# Designing a nanobody against a Phaeobacter italicus protein

The target is a putative transcriptional regulator from Phaeobacter italicus.

Target sequence: MHHDNQAEIKDRLVDIKTVCATLARSRASIYRDIERGDFPRPTKLGHSSRWRLSDLNKIIDPDFPMAA

Starting nanobody, numbered sequentially: QVQLVESGGGLVQAGASLRLSCAASGSTGGLRVASMGWYRQAPGKQRELVAAINAGDGTTNYADSVKGRFTISRDRAKNMVYLQMNSLKPEDTAVYYCNFPLLNEYTLEDSWGQGTQVTVSS

Computed backbone of the complex, before any changes:
């Protein structure tokens, strides 16, 4: 009873497939921007790269005109 | 909540064109729209990306099978996203869904519409 699934959301990490789908960007363009310093570097988790949602949220510019 | 409603599907012959529309309404609840996209699902297959556009800079990404035939666009003033589908083929037959990924620093969620059927006869 003491472990709620909500606690697991606090520092959510996402993989490159999710980043690409979320931002509508190719893998190549993301890694190019990482090299330029224009995109957050990933954390390695085993053999895969992961990004924090908080880091992705900082670079998203909300210009779709919808009520917040 | 964000509500998405797709329209513009139908039954057409191979070689024809259709334009799908996605009307977005409601509230993001403080989440940010990261991109806007179209997915499709044929019977017995997994849902696949068709086209997507980055909400910030407008960069587009297309599935290889539709490059040169389909064009995604948006009308920011009307909260609309469109998919122009030219040179339709029977293999484009599917239910087409609009999708808006939403996030903040804690949450990633998707808004999905109900879908619109596209059927292309040979």
């Amino acid at each position: 009873m003491h472990h709620d699934n909500q606690a697991e959301i606090k520092d959510r990490l996402v993989d490159i497939k999710t980043v690409c789908a979320t931002l509508a960007r190719s893998r190549a363009s993301i890694y190019r921007d990482i090299e330029r310093g224009d995109f957050p570097r990933p954390t390695k988790l085993g053999h895969s790269s992961r990004w924090r949602l908080s880091d992705l949220n900082k670079i998203i510019d909300p210009d779709f005109p919808m009520a917040a | 909540q964000v509500q998405l409603v797709e329209s513009g599907g139908g039954l057409v012959q191979a070689g024809a064109s259709l334009r799908l529309s996605c009307a977005a309404s409601g509230s993001t609840g403080g989440l940010r729209v990261a991109s806007m996209g179209w997915y499709r699902q044929a019977p017995g297959k997994q849902r696949e990306l068709v086209a997507a556009i980055n909400a910030g800079d407008g960069t587009t990404n297309y599935a290889d099978s539709v490059k040169g035939r389909f064009t995604i666009s948006r009308d920011r003033a009307k909260n609309m996203v469109y998919l122009q589908m030219n040179s339709l083929k029977p293999e484009d037959t599917a239910v087409y869904y609009c999708n808006f990924p939403l996030l903040n620093e804690y949450t990633l969620e998707d808004s999905w519409g109900q879908g619109t059927q596209v059927t292309v006869s040979s």

All structures here are computed, and each mutation's effect is inferred from the predicted interface rather than measured.

## 1. What do Phe100 to Arg and Tyr106 to Phe do?

In the nanobody's CDR3, Phe100 packs against target Phe64, while Tyr106 grazes target Ile9, Lys10 and Leu53. Predicted affinity decreases sharply from the starting design, which remains the current lead. No reliable pose emerges; replacing an aromatic contact with a charge may contribute.

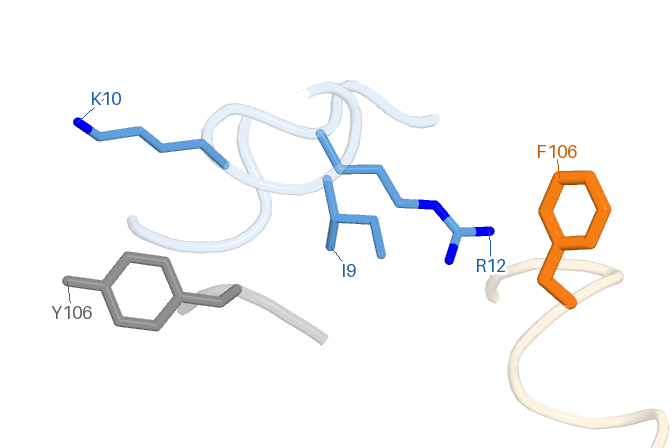
Tyr106 to Phe, overlaid on the earlier pose near target Ile9, Lys10 and Arg12, with the old side chain gray, the new orange and the target blue. These views use one predicted model apiece and draw its polar contacts as dashes; the discussion ignores those that don't recur across predictions.

## 2. What about Asn54 to Lys, Ala55 to Thr, Gly56 to Gln and Phe100 to Val?

In CDR2, Asn54 hydrogen-bonds to target Leu23's backbone, and Ala55 and Gly56 brush target Asp63. Phe100 meets target Phe64. Predicted binding is reduced, and the set is dropped. The pose is uncertain, so no single cause stands out.

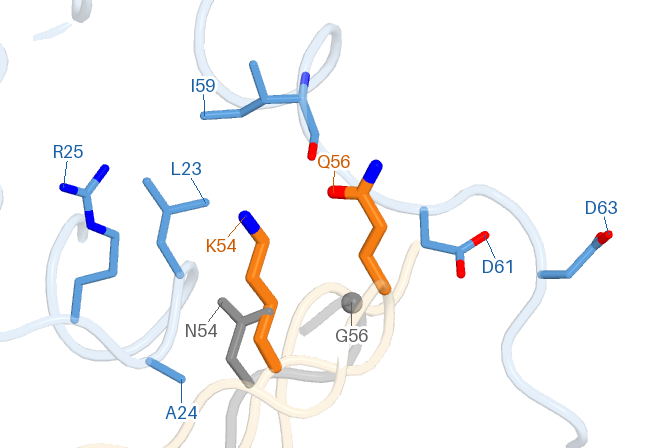
Asn54 to Lys and Gly56 to Gln near target Leu23, Arg25 and Asp63.

## 3. How does Leu103 to Thr fare?

CDR3's Leu103 rests against target Ile60. The variant is expected to be a weaker binder and is discarded. Its placement is unclear, but shorter, polar threonine probably covers this hydrophobic spot less well.

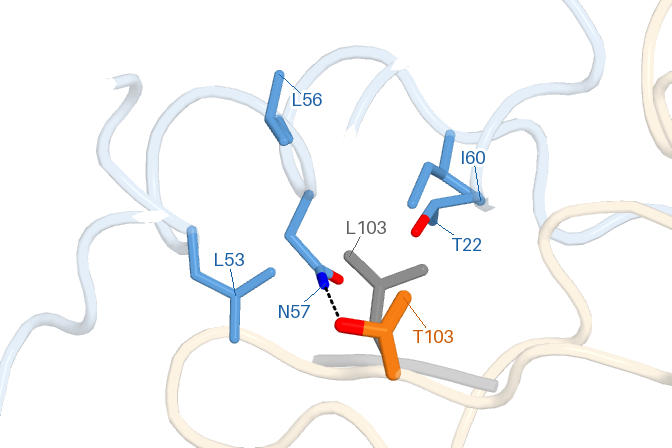
Leu103 to Thr near target Leu53, Leu56 and Ile60.

## 4. What follows from Pro101 to Trp?

Pro101 in CDR3 touches target Thr22. Predicted affinity increases, making this the current lead. Trp101 covers target Ala21 as well as Thr22, so its broad ring probably buries more of that helix. Nanobody Arg32 also gains a hydrogen bond to target Asn57.

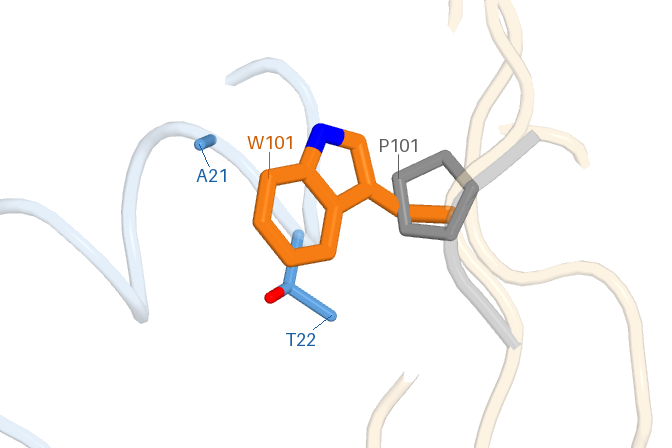
Pro101 to Trp beside target Ala21 and Thr22.

## 5. What if Thr28 goes to Trp, Ser35 to Ile, Ala55 to Ile and Leu108 to Val?

In CDR1, Thr28 contacts target Met66 and Ala67, and Ser35 hydrogen-bonds to the target backbone at Ala21 and Thr22. Ala55 meets target Phe64; CDR3's Leu108 meets target Thr22 and Leu53. Predicted binding is greatly reduced, and the lead stands. No dependable pose remains, though losing serine's hydroxyl could matter.

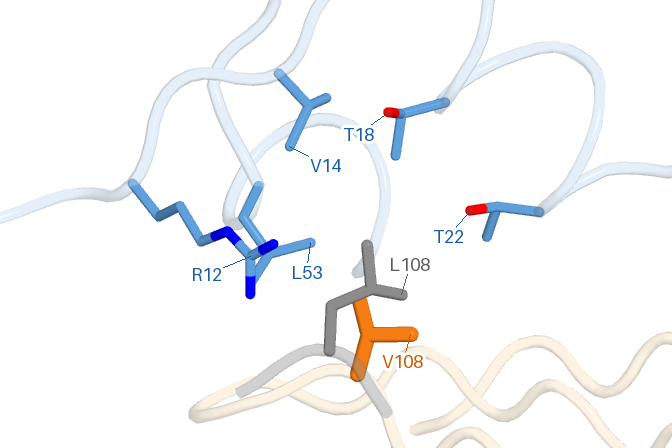
Leu108 to Val, overlaid on the earlier pose near target Thr22 and Leu53.

## 6. How do Arg32 to Phe and Asn54 to Tyr compare?

CDR1's Arg32 hydrogen-bonds to target Asn57 and Ile60, and Asn54 to target Leu23. A much weaker binder is expected, so neither stays. The model cannot place it convincingly; the rings may be unable to reproduce those polar contacts.

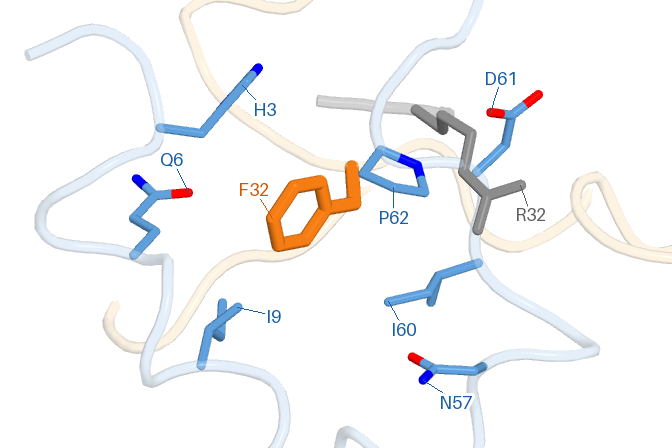
Arg32 to Phe near target Asn57, Ile60 and Pro62.

## 7. What comes of Gly30 to Ser, Asp57 to Gly, Glu105 to Asp and Glu109 to Arg?

Gly30 skims target Ala68 and Glu105 leans on target Ser54, while Asp57 and Glu109 have no consistent partner. Predicted affinity decreases steeply, and all are dropped. The pose is unresolved, and these sparse contacts do not explain the loss.

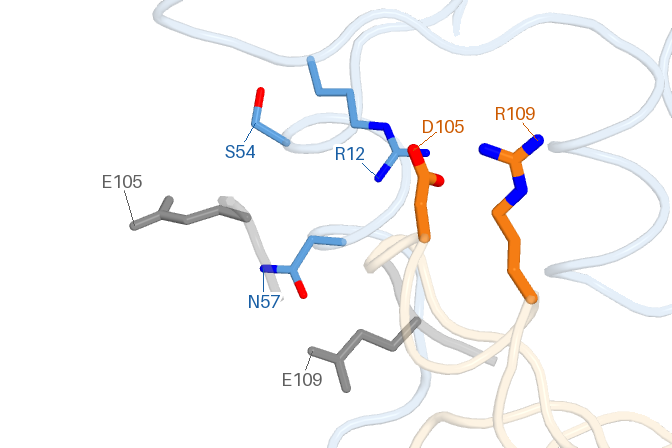
Glu105 to Asp and Glu109 to Arg, overlaid on the earlier pose near target Arg12, Ser54 and Asn57.

## 8. What does Leu108 to Glu do?

Leu108 lies against target Thr22 and Leu53. Predicted binding is strongly reduced, so leucine stays. There is no trustworthy pose, but burying a carboxylate against this largely nonpolar patch is probably costly.

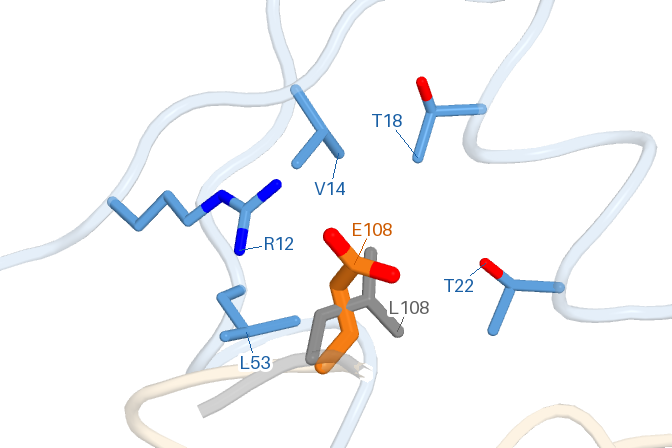
Leu108 to Glu, overlaid on the earlier pose near target Val14, Thr22 and Leu53.

## 9. What about Ile53 to Leu, Phe100 to Val, Trp101 to Gln and Tyr106 to Ala?

Ile53, Phe100 and Tyr106 lightly touch target Ala24, Met66 and Leu53, respectively. Trp101 covers target Ala21 and Thr22. The variant is expected to bind far more weakly and is set aside. Its pose is uncertain; losing the tryptophan ring is one plausible contributor.

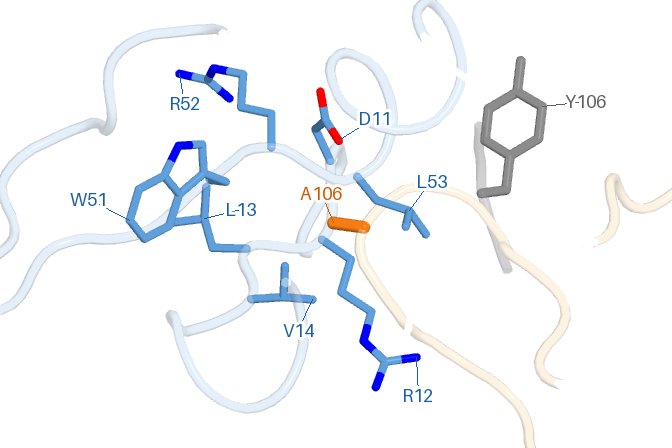
Tyr106 to Ala, overlaid on the earlier pose near target Arg12, Trp51 and Leu53.

## 10. How do Arg32 to Leu, Gly56 to Tyr, Trp101 to His and Leu108 to Asp fare?

Arg32 bonds to target Asn57 and Ile60, and Gly56 grazes target Asp61. Trp101 and Leu108 both contact target Thr22. Predicted affinity decreases greatly, leaving the lead in place. No clear pose forms. Asp108 echoes the charge tried in trial 8, though the other mutations may also hurt.

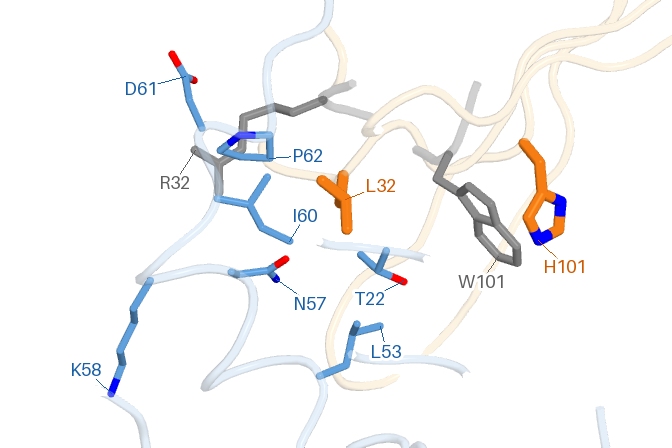
Arg32 to Leu and Trp101 to His near target Thr22, Asn57 and Ile60.

## 11. What happens with Leu103 to Ser?

In the current lead, Leu103 nestles among target Leu53, Leu56, Asn57 and Ile60. Predicted binding is reduced, and leucine is retained. Ser103 hydrogen-bonds to target Asn57, while nanobody Arg32 loses a bond to that residue. As with threonine, a small polar group seems a poor substitute for hydrophobic packing.

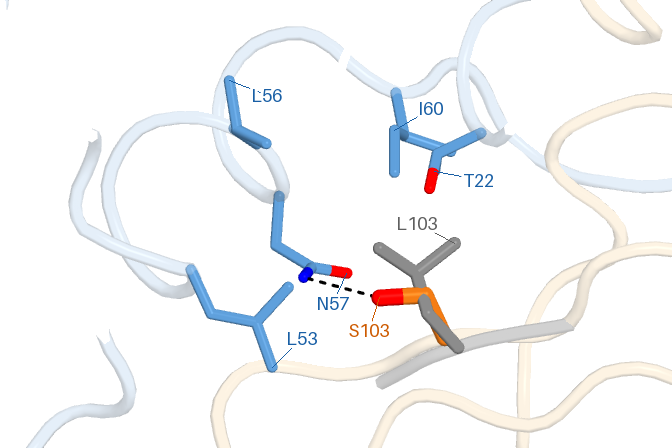
Leu103 to Ser near target Leu56, Asn57 and Ile60.

## 12. What if Met36 goes to Ala, Asn54 to Asp, Gly56 to Arg and Leu108 to Ile?

Met36 contacts target Phe64, Asn54 bonds to target Leu23, Gly56 skims target Asp61, and Leu108 meets target Thr22 and Leu53. A much stronger binder is expected, and it becomes the current lead.

Asp54 forms a salt bridge with target Arg25. Arg56 packs against target Asp38 and Ile59 and hydrogen-bonds to Asp38's backbone. Ala36 still touches target Phe64, and Ile108 target Leu53. Nanobody Ile53 now reaches target Phe64, and Ala55 pairs backbones with target Asp61. CDR2's broader grip may explain the gain, but no mutation is isolated.

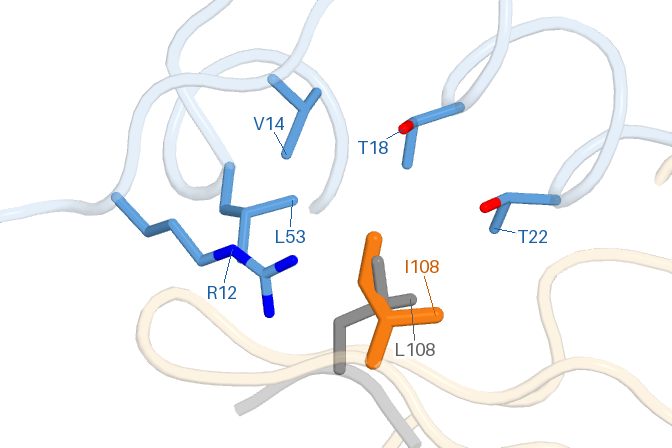
Leu108 to Ile near target Val14, Thr22 and Leu53.

## 13. Does Ile53 to Val matter?

CDR2's Ile53 sits against target Phe64. Predicted binding is essentially unchanged, so the lead keeps isoleucine. Valine preserves the contact, suggesting that either branched hydrophobic side chain suffices.

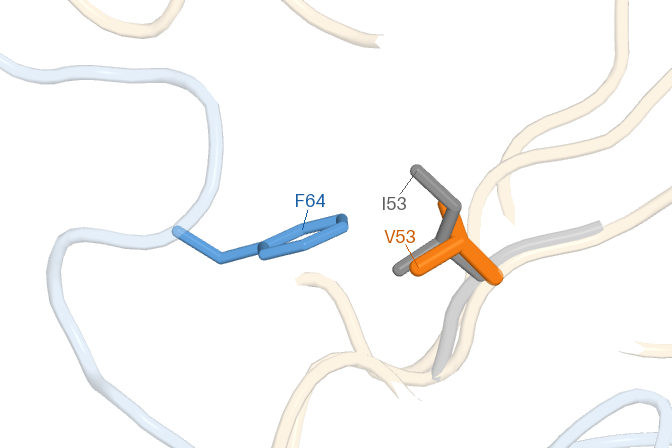
Ile53 to Val beside target Phe64.

## 14. What do Ala34 to Asn and Ala36 to Trp do?

Ala34 brushes target Thr22, Leu23 and Ile60, while Ala36 touches target Phe64. Predicted affinity decreases sharply, and both alanines stay. With no reliable pose, crowding by the larger side chains is only a guess.

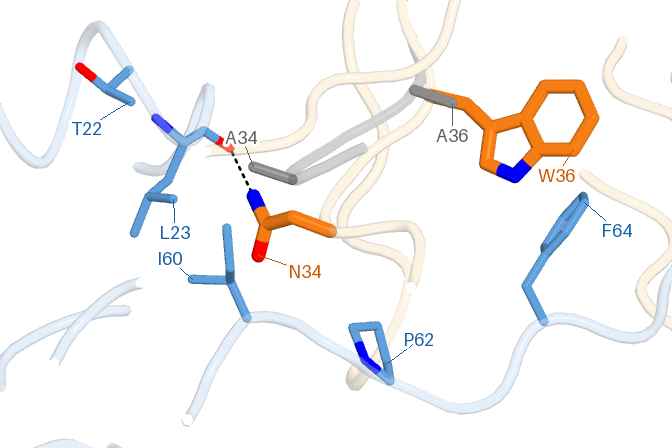
Ala34 to Asn and Ala36 to Trp near target Leu23, Ile60 and Phe64.

## 15. What about Asn61 to Asp, Leu103 to Tyr, Tyr106 to Val and Thr107 to Trp?

Nanobody Asn61 hydrogen-bonds to target Ala24's backbone. Leu103 contacts target Leu56, Asn57 and Ile60, Tyr106 meets target Ile9, and Thr107 grazes target Arg12 and Leu53. Predicted binding is greatly reduced, so none is kept. The placement is doubtful; tyrosine may fit poorly where leucine sat.

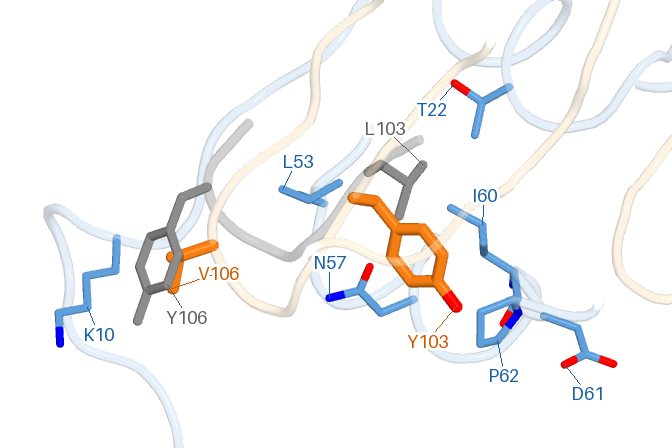
Leu103 to Tyr and Tyr106 to Val near target Lys10, Asn57 and Ile60.

## 16. How do Thr28 to Pro, Ser35 to Leu, Asn61 to Leu and Tyr106 to Phe fare?

Thr28 rests on target Met66 and Ala68, and Tyr106 on target Ile9. Ser35 and Asn61 bond to the target backbone at Thr22 and Ala24, respectively. The variant is expected to be a far weaker binder and is dropped. No convincing pose appears, possibly because leucine side chains cannot make those hydrogen bonds.

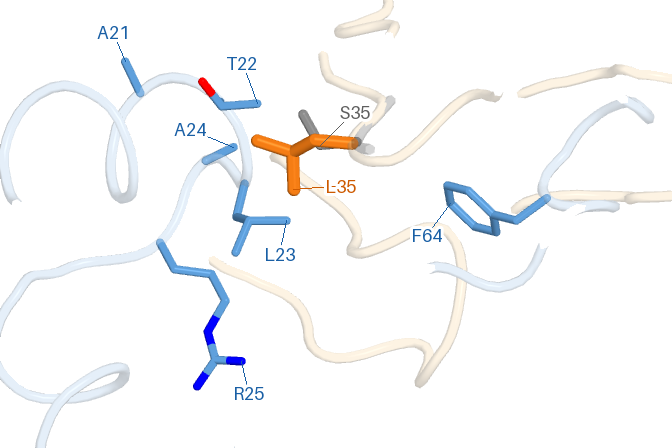
Ser35 to Leu, overlaid on the earlier pose near target Thr22, Leu23 and Ala24.

## 17. What follows from Thr28 to Pro and Arg56 to Lys?

Thr28 touches target Met66 and Ala68, while Arg56 engages target Asp38 and Ile59. Predicted binding is improved, and both enter the current lead. Pro28 retains the target Ala68 contact. Lys56 keeps arginine's partners, adds target Phe39 and forms a salt bridge with target Asp33, despite the like charge of target Arg25 nearby. That bridge may help, though proline could also contribute.

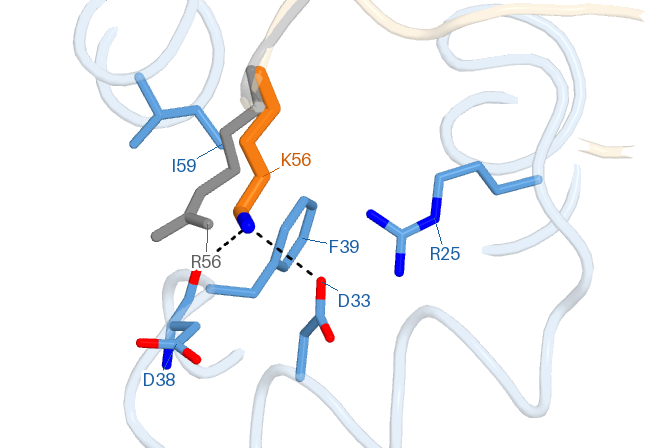
Arg56 to Lys near target Arg25, Asp33, Asp38 and Phe39.

## 18. What if Arg32 goes to Gln, Ser35 to Ile, Asp54 to Thr and Thr59 to Val?

Arg32 bonds to the target backbone at Asn57 and Ile60, and Ser35 at Thr22. Asp54 and Thr59 both engage target Arg25. Predicted affinity decreases steeply, and the lead holds. The pose is unresolved; disrupting several polar anchors together is a likely cause.

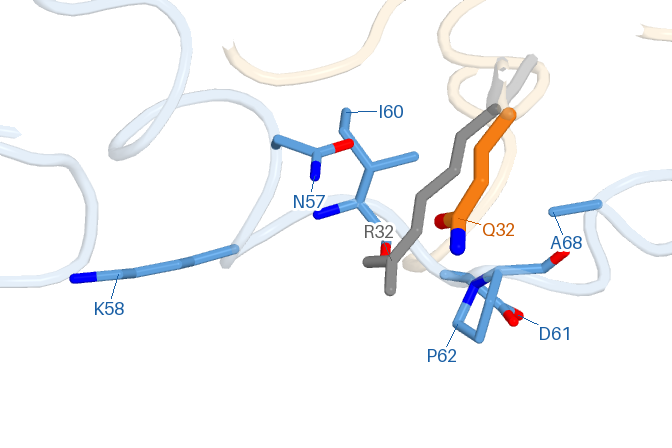
Arg32 to Gln, overlaid on the earlier pose near target Asn57, Ile60 and Pro62.

## Which design is predicted to bind best?

The trial 17 design has a confidently modelled interface and is expected to be a much stronger binder than the start. It carries Pro28, Ala36, Asp54, Lys56, Trp101 and Ile108.

Final sequence: QVQLVESGGGLVQAGASLRLSCAASGSPGGLRVASAGWYRQAPGKQRELVAAIDAKDGTTNYADSVKGRFTISRDRAKNMVYLQMNSLKPEDTAVYYCNFWLLNEYTIEDSWGQGTQVTVSS

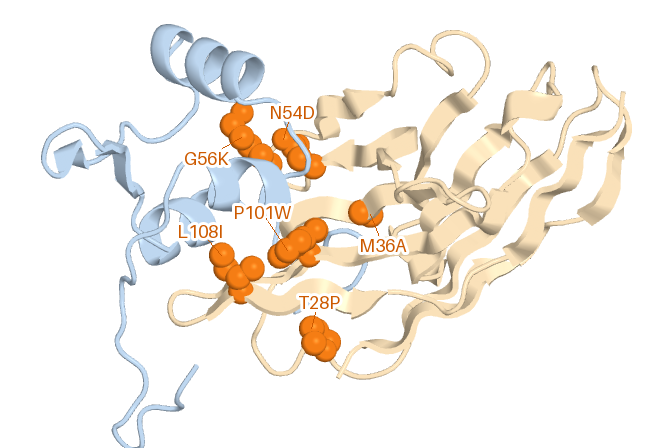
The final complex, with the target pale blue, the nanobody pale orange and the changed side chains as orange spheres.

## What does this target want from a binder?

The clearest evidence, from single mutations, concerns CDR3. The predictions favor tryptophan at 101 over target Ala21 and Thr22, leucine at 103 against target Leu56 and Ile60, and a nonpolar residue at 108 beside target Leu53. Isoleucine or valine at 53 suits target Phe64, which nanobody Val33, Ala36 and Ala55 also surround.

Less certainly, since these positions changed only in groups, the predictions favor Asp54 facing target Arg25, Lys56 facing target Asp33, and Arg32, Ser35 and Asn61 as hydrogen-bond partners for the target backbone. They argue against small polar residues at 103 and negative charge at 108, and more tentatively against enlarging Ala34 and Ala36 together or replacing the backbone anchors with hydrophobic side chains.